User: The target is a DUF4232 domain-containing protein from Streptomyces: MNHLLLTVTNTGSKDCVLVDYPALRFGAAQSVPPAVEESKPQAVVTLAPGESGYASVLLFAADGSGFAGYTAKTLDVYFNVKSPSAARPSLPAKGVYVDSSISVSYWQSDMGDALAW
The starting antibody Fv is: VH: DVQLQESGPSLVKPSQTLSLTCSVTGDSDLRHFWSWIRKFPGNRLEYMGYVMGVSVTQYNPSLKSRISITRDTSKNQYYLDLNSVTTEDTATYYCANLEKGYWGQGTLVTVSA VL: DIVLTQSPATLSVTPGNSVSLSCRASQSEGSIFHWYQQKSHESPRLLIKYTSTRASGIPSRFRGRGRGTRFRLSINSVETEDFGMYFCQQTTEDNTTFGGGTKLEIK

This is the structural model for those sequences.
């Protein structure tokens, strides 16, 4: 499995805006995965209370073109790089393999759109 | 090309704050980890910490009570403040992006009365 | 604290011969490992990233390997430009640590 789907849900009482794409730190990483620029939506994604947004993560290219791979057992998700707050979603106990071909989609308001990336 | 350059005083008195600037050219992406590292006399390297984005930081636990790393995105600069210095803080200070292998030239800071 | 132990502290070699430098980490899980070279009056230079991947522009005579807590840097057919300090570096989720270094010097 070389993809993850990130889902974020607005559990608050006010609208919230999802800016660009998530900043991700897989384990001890010292670089942030780049975005798939073609995935940028035409309108800013805004979540009303109870709504969800989505981003897909390509962990490594299936054709083996990546290098410098490692296994990460933790993931920090930063929704806004101007804030130190992070979510730490669960990963499989064995962790996930990532390499240099890693990328992330922009936030999407529709799961089907996120899965297309 | 990405280039990093340290600037700041070369001499600081004990108990003062050491303040350094790293100027970055060729890369303005907020989503990089920008670090400070120092080399003591005797060739020992010590990682001090990083900033990512505007305010996402991680500091070496041994320095956590006295260190601050900040960023000014409009100038594409990031900064080191190290409070309450002693002669043990005498070192060559580098700014760096460790994963990409970008390092500044280093600046020697001497802490002396 | 993570401790990186490099050995030997000094390694004397005649140009043309091959050497191997060791670095032992106090822990291995969830960490990333790099090698740096630092010549006199220069900044550190990234040689090997992620245990075994050569950084851009690094000659093929430099090779890294590692398993568990034990890491090695090999320099095949040492050239005169290779003399200087070599540091290993480990990054965990919480911290980054450098080894004490190995000085590679002419025999």
């Amino acid at each position: 499995m070389n993809h993850l789907l990130l889902t974020v849900t607005n559990t608050g009482s006010k609208d919230c805006v999802l800016v660009d794409y998530p900043a991700l730190r897989f384990g001890a990483a010292q670089s942030v995965p780049p975005a798939v620029e073609e995935s940028k939506p035409q309108a800013v994604v805004t979540l009303a209370p109870g709504e969800s947004g989505y981003a897909s993560v390509l962990l490594f290219a299936a054709d083996g073109s990546g290098f410098a791979g490692y296994t990460a057992k933790t993931l920090d998700v930063y929704f806004n790089v101007k804030s130190p707050s992070a979510a730490r979603p669960s990963l499989p106990a064995k962790g996930v393999y990532v390499d240099s071909s890693i990328s992330v989609s922009y936030w999407q308001s529709d799961m089907g759109d996120a899965l297309a990336w | 090309d990405v280039q990093l350059q340290e600037s700041g005083p070369s001499l600081v008195k004990p108990s003062q704050t050491l303040s350094l600037t790293c100027s970055v050219t060729g890369d303005s992406d907020l989503r990089h980890f920008w670090s400070w590292i120092r080399k003591f006399p005797g060739n020992r390297l010590e990682y001090m910490g990083y900033v990512m984005g505007v305010s996402v930081t991680q500091y070496n636990p041994s320095l956590k009570s006295r260190i601050s790393i900040t960023r000014d995105t409009s100038k594409n600069q990031y900064y080191l403040d190290l409070n309450s210095v002693t002669t043990e803080d005498t070192a060559t200070y580098y700014c760096a992006n460790l994963e990409k292998g970008y390092w500044g030239q280093g600046t020697l800071v001497t802490v002396s009365a | 604290d993570i401790v990186l132990t490099q050995s030997p502290a000094t390694l004397s070699v005649t140009p043309g011969n091959s050497v191997s430098l060791s670095c032992r980490a106090s822990q291995s899980e969830g960490s990333i490992f790099h090698w740096y070279q630092q010549k006199s009056h220069e900044s550190p230079r990234l040689l090997i990233k992620y245990t075994s991947t050569r950084a851009s522009g690094i000659p093929s005579r430099f090779r890294g390997r590692g398993r568990g807590t034990r890491f090695r840097l090999s320099i095949n057919s040492v050239e005169t430009e290779d003399f200087g300090m070599y540091f290993c570096q480990q990054t965990t989720e919480d911290n980054t640590t450098f080894g004490g270094g190995t000085k590679l010097e002419i025999k």

Reply: All structures and binding outcomes here are predicted rather than measured.

User: Number each chain sequentially, with H: for heavy, L: for light and no prefix for the target. The first step swaps L to E at position H:30, R to N at H:31, S to D at H:55 and L to F at H:98. H:L30 touches V81, while H:R31 touches Y21, V32 and V81 and hydrogen-bonds to Y21's backbone. The other two only graze the target. True or false: this would boost affinity.

Reply: False; predicted affinity drops. H:E30 has no stable contact, H:N31 keeps only V32, and H:V54 loses its backbone bond to V81. H:D55 reaches K82 and H:F98 meets Q30, apparently without compensating.

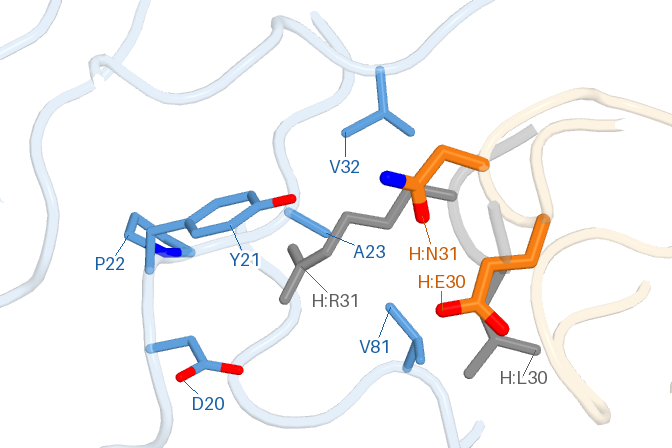
R to N at H:31 and L to E at H:30, with old side chains gray, new ones orange, and target residues including Y21, V32 and V81 blue. Here and below, any dashes link polar atoms that lie close in one sampled model; the description keeps to bonds found in a majority of the models.

User: H:V54 touches K82 and makes that backbone bond to V81. Is V to I at position H:54 likely to strengthen binding?

Reply: No, it is predicted to be neutral. Both contacts persist, so the extra carbon seems to add little.

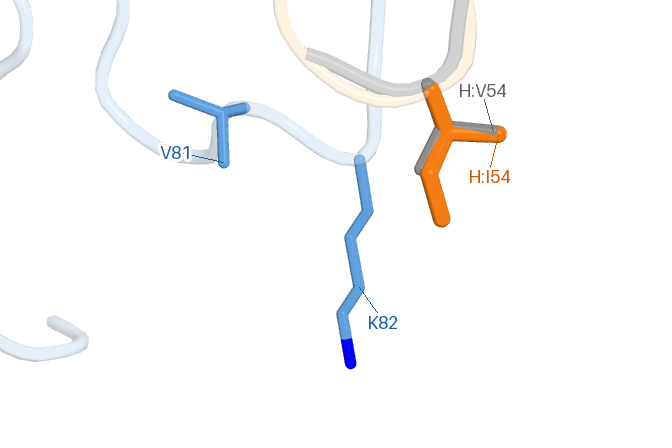
V to I at H:54, beside V81 and K82.

User: H:E99 rests against Q30 and S31. Evaluate E to L at position H:99 against the reference, the best design so far.

Reply: It is predicted to outperform the reference, and replaces it. Leucine touches only Q30. Shedding a charge beside neutral residues may help, but the contacts don't explain the gain.

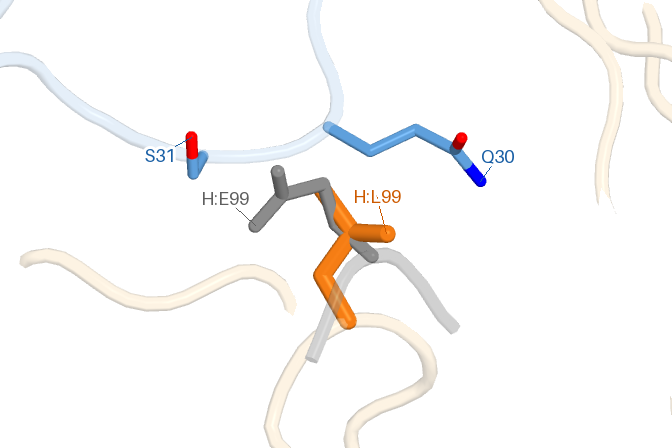
E to L at H:99, beside Q30 and S31.

User: Next come Y to E at position H:50, V to Q at H:54, Y to F at L:50 and T to N at L:91. H:Y50 grazes R25, H:V54 holds V81 and K82, L:Y50 touches A68, and L:T91 touches A28 and hydrogen-bonds to Q30. Does this help, hurt or stay neutral?

Reply: It hurts predicted binding. H:E50 gains a salt bridge to R25, but L:N91 keeps only packing against Q30, and H:R31 loses its Y21 backbone bond. The losses may outweigh the bridge, though no single swap can be blamed.

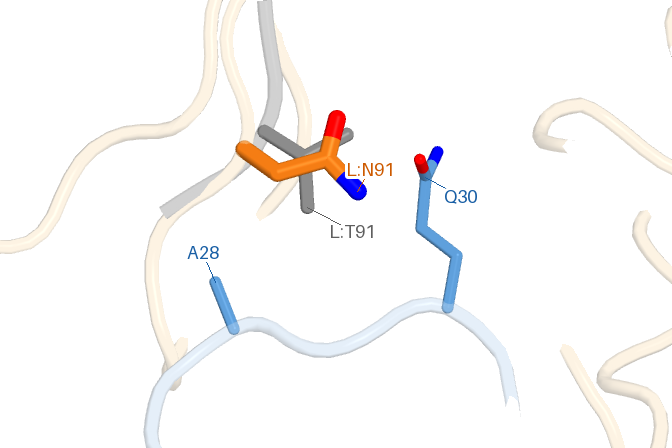
T to N at L:91, beside A28 and Q30.

User: H:M52 lies against V32 and Y78. True or false: M to F at position H:52 would boost affinity.

Reply: False; computed affinity stays level. The ring adds A23 and V81, but H:R31 and H:F33 lose V32, suggesting an even trade.

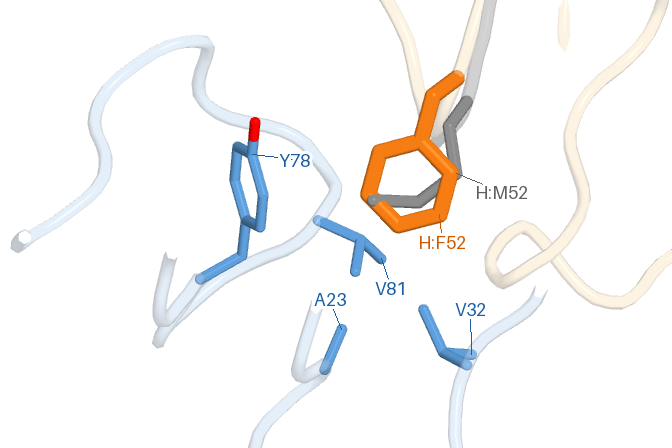
M to F at H:52, among A23, V32, Y78 and V81.

User: H:V56 touches Y78. Is V to S at position H:56 likely to strengthen binding?

Reply: No, it is expected to weaken it. Serine still reaches Y78, but a small polar group probably suits that ring less than valine's methyls do.

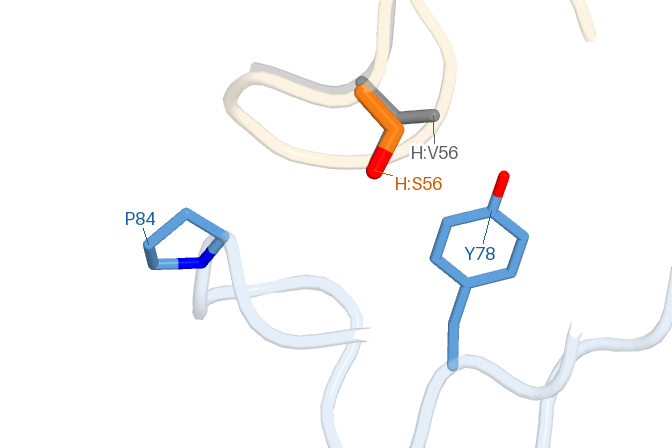
V to S at H:56, beside Y78 and P84.

User: H:G53 only brushes V81. How does G to L at position H:53 compare with the reference?

Reply: It is predicted to do far better and becomes the reference. Leucine nestles against A23, Y78 and V81, probably burying hydrophobic surface that glycine leaves uncovered. H:R31 meanwhile shifts from Y21 to a backbone bond with V32.

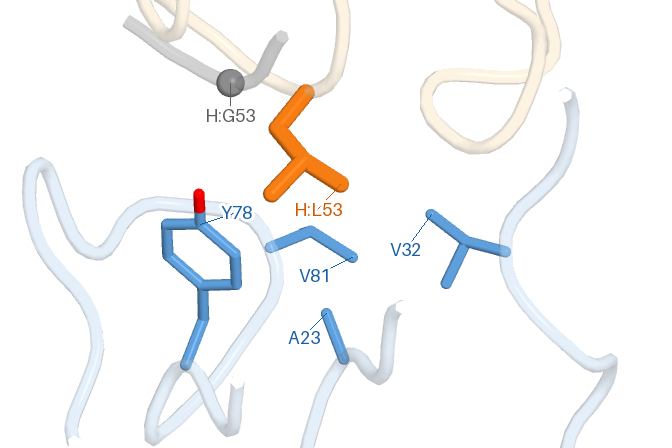
G to L at H:53, among A23, V32, Y78 and V81.

User: H:H32 makes no lasting target contact. Rate H to K at position H:32: helps, hurts or neutral?

Reply: Neutral, by prediction. Lysine finds no partner either, which may be why. H:R31 returns to Y21 at no apparent cost.

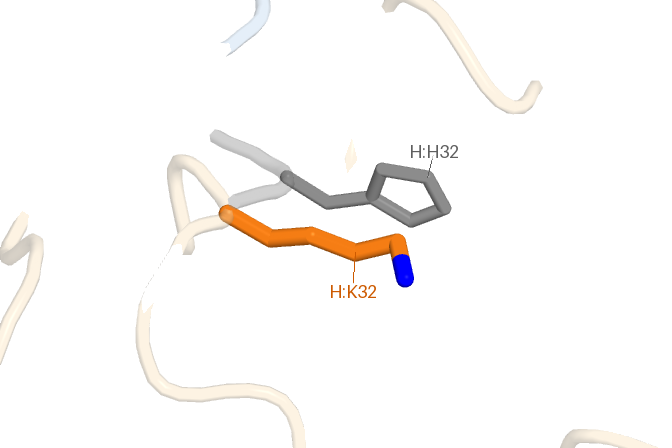
H to K at H:32, with no target residue near enough to draw.

User: H:L98 skims Q30. True or false: L to N at position H:98 would boost affinity.

Reply: False; modelled affinity falls. Asparagine also skims Q30, but the hydrogen bonds from H:V54 to V81 and L:T91 to Q30 disappear. Leucine may support the binding loops indirectly.

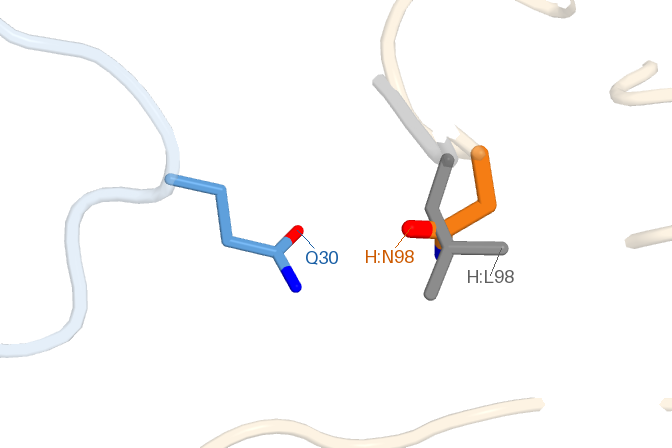
L to N at H:98, near Q30.

User: H:R31 touches V32 and P34, bonding backbone to backbone with V32. Is R to W at position H:31 likely to strengthen binding?

Reply: No, predicted binding is far weaker. Tryptophan touches Y21, V32 and V81 but loses the hydrogen bond. Its rigid bulk may keep the loop from seating closely.

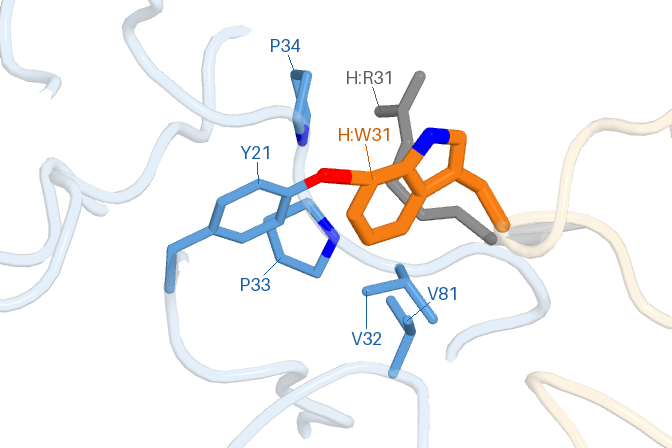
R to W at H:31, among Y21, V32, P34 and V81.

User: H:F33 covers R25, A29, Q30 and S31. Evaluate F to L at position H:33.

Reply: It is expected to underperform the reference. Leucine retains only Q30, and the light chain loses hydrogen bonds to Q30 and R25. The broad ring probably helps seat this stretch against both chains.

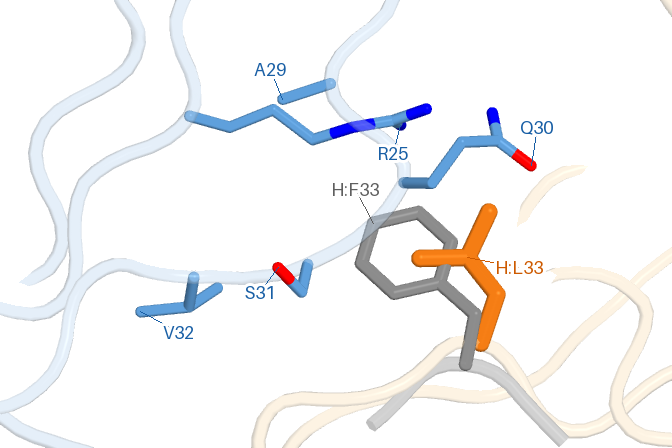
F to L at H:33, with R25, A29, Q30 and S31.

User: L:I32 sits against A28 and Y70. How would you rate I to N at position L:32?

Reply: It hurts predicted binding badly. Asparagine hydrogen-bonds to A28's backbone, apparently a poor exchange for nonpolar packing against A28 and Y70.

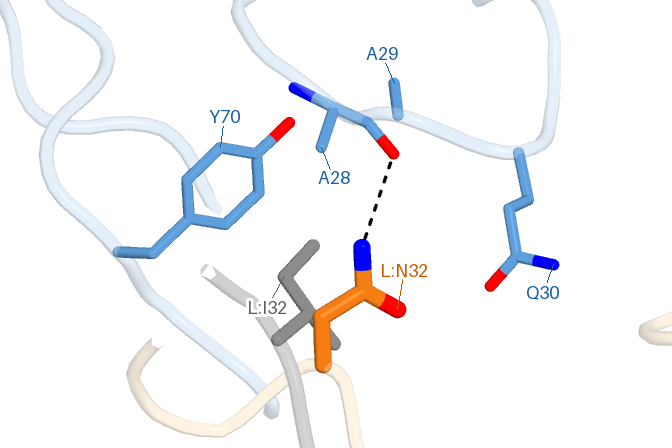
I to N at L:32, with A28, A29, Q30 and Y70.

User: This step combines H to K at position H:32, M to F at H:52, V to I at H:54 and L to E at H:99. H:H32 has no stable contact, H:M52 touches Y78, H:V54 holds V81 and K82, and H:L99 touches Q30. True or false: this would boost affinity.

Reply: True, predicted affinity rises, and this becomes the reference. H:F52 adds V32, H:I54 adds packing against V81, H:E99 meets S31, and H:R31 bonds to Y21 again. Fuller packing around H:L53 may help, but no swap can take the credit: the first three are neutral in their separate steps, and the fourth undoes an earlier gain.

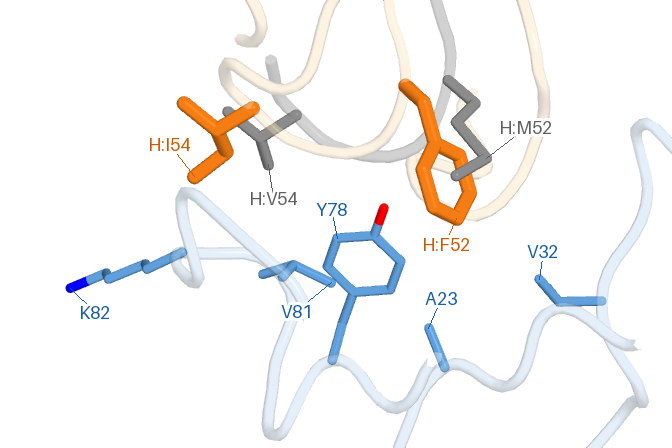
V to I at H:54 and M to F at H:52, with V32, Y78, V81 and K82.

User: H:Y50 now hydrogen-bonds to R25. Is Y to M at position H:50 likely to strengthen binding?

Reply: No, it is predicted to weaken it. Methionine makes no lasting contact, and the bonds from H:Y47 to Q30 and L:T53 to A68 also vanish. Tyrosine's hydroxyl may be a useful anchor.

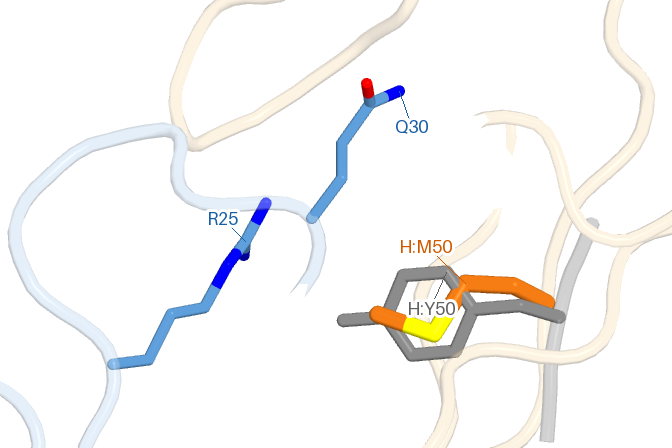
Y to M at H:50, near R25 and Q30.

User: L:Y50 touches A68 and Y70. Evaluate Y to V at position L:50.

Reply: It is expected to match the reference, which stays. Valine keeps A68 alone, suggesting this position's contact with Y70 is dispensable.

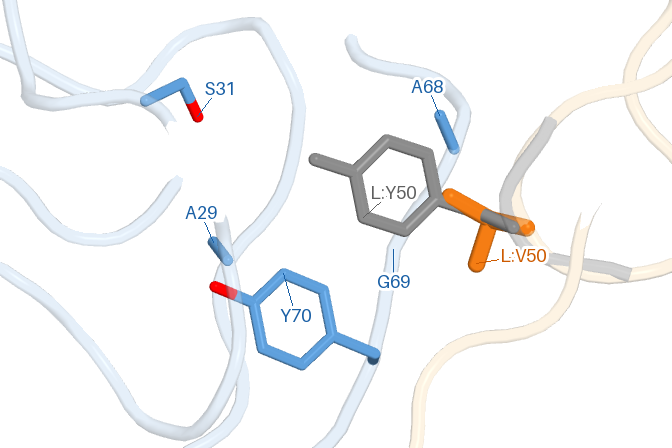
Y to V at L:50, near A68, G69 and Y70.

User: Take R to E at position H:31, F to S at H:33, L to G at H:53 and Y to L at L:50. H:R31 holds Y21 and V81, H:F33 covers R25, Q30 and S31, H:L53 touches Y78 and V81, and L:Y50 touches A68 and Y70. Helps, hurts or neutral?

Reply: It hurts greatly in the prediction. H:E31 and H:S33 form new hydrogen bonds, but H:S33 loses R25 and S31, H:G53 scarcely reaches V81, and L:L50 keeps only A68. Lost packing at H:33 and H:53 is a plausible cause, given their single swaps.

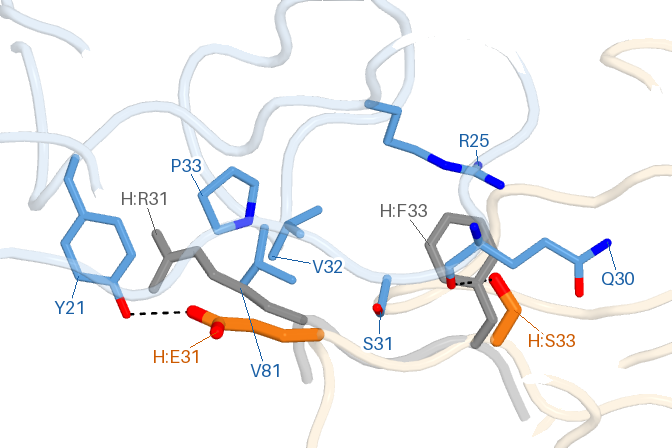
R to E at H:31 and F to S at H:33, with Y21, R25, Q30 and V32.

User: Consider L to Y at position H:30, L to R at H:53, I to L at H:54 and L to G at H:98. The first three residues touch V81, with H:L53 also meeting Y78 and H:I54 meeting K82; H:L98 grazes Q30. True or false: this would boost affinity.

Reply: False; computed affinity falls sharply. H:Y30 and H:R53 keep those contacts, and the arginine bonds to N80's backbone, but H:L54 loses both packing and the backbone bond with V81. A charge on this hydrophobic patch may be costly, though the swaps' effects can't be separated.

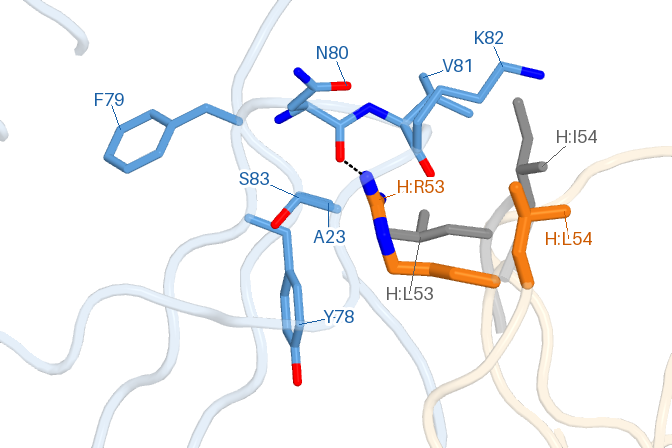
L to R at H:53 and I to L at H:54, with Y78, N80, V81 and K82.

User: Now take F to Y at position H:33, Y to F at H:50, E to D at H:99 and T to I at L:92. H:F33 covers R25, Q30 and S31, H:Y50 bonds to R25, H:E99 touches S31, and L:T92 brushes A28. Is stronger binding likely?

Reply: No, weaker binding is predicted. H:Y33 loses S31, H:F50 touches R25 without the hydrogen bond, H:D99 adds Q30, and L:I92 remains peripheral. Light-chain bonds to A68 and Q30 also go, so lost polar contacts may contribute.

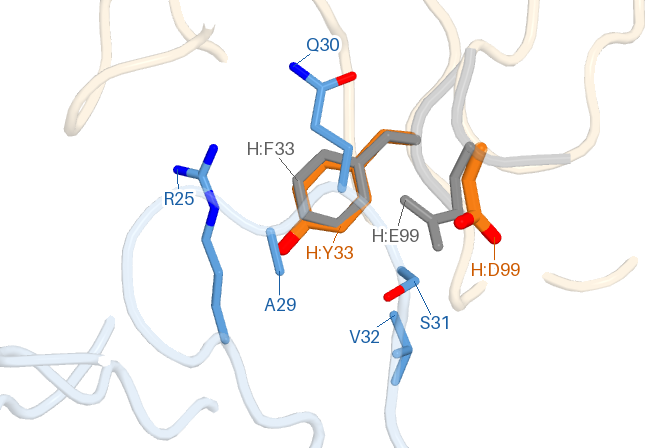
F to Y at H:33 and E to D at H:99, with R25, Q30 and S31.

User: Which design comes out best?

Reply: The one carrying H:K32, H:F52, H:L53 and H:I54, with the original H:E99 restored. It is predicted to bind far better than the start, with a confidently modelled interface: VH: DVQLQESGPSLVKPSQTLSLTCSVTGDSDLRKFWSWIRKFPGNRLEYMGYVFLISVTQYNPSLKSRISITRDTSKNQYYLDLNSVTTEDTATYYCANLEKGYWGQGTLVTVSA VL: DIVLTQSPATLSVTPGNSVSLSCRASQSEGSIFHWYQQKSHESPRLLIKYTSTRASGIPSRFRGRGRGTRFRLSINSVETEDFGMYFCQQTTEDNTTFGGGTKLEIK

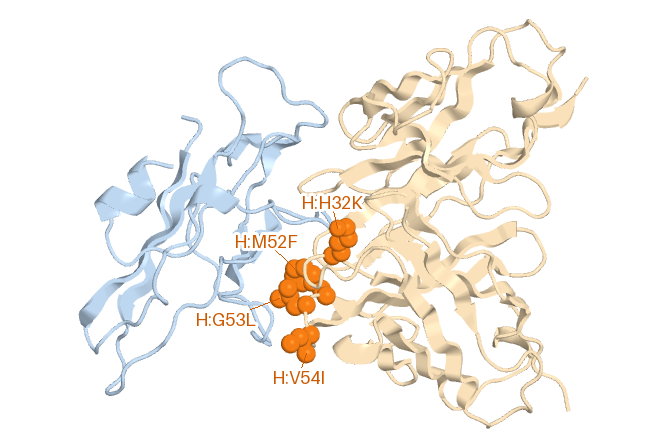
The final complex, with the target pale blue, the binder pale orange and side chains that differ from the start as orange spheres.

User: What does this target want from a binder?

Reply: The predictions favor hydrophobic cover over Y78 and V81, most clearly from H:L53, alongside H:F52, H:I54 and H:V56, with H:I54's backbone bonded to V81. They also favor H:F33's ring across R25, Q30 and S31, nonpolar L:I32 against A28 and Y70, flexible H:R31 near Y21, and H:Y50's hydroxyl at R25. Leucine is preferred at H:98 despite little direct contact, while H:32 and L:50 tolerate some change.

They disfavor tryptophan at H:31, shrinking H:33 or H:53, and polar replacements at L:32 or H:56. Designs that gain a hydrogen bond or salt bridge while giving up packing tend to fare worse, whereas swaps that look neutral alone can be worth combining.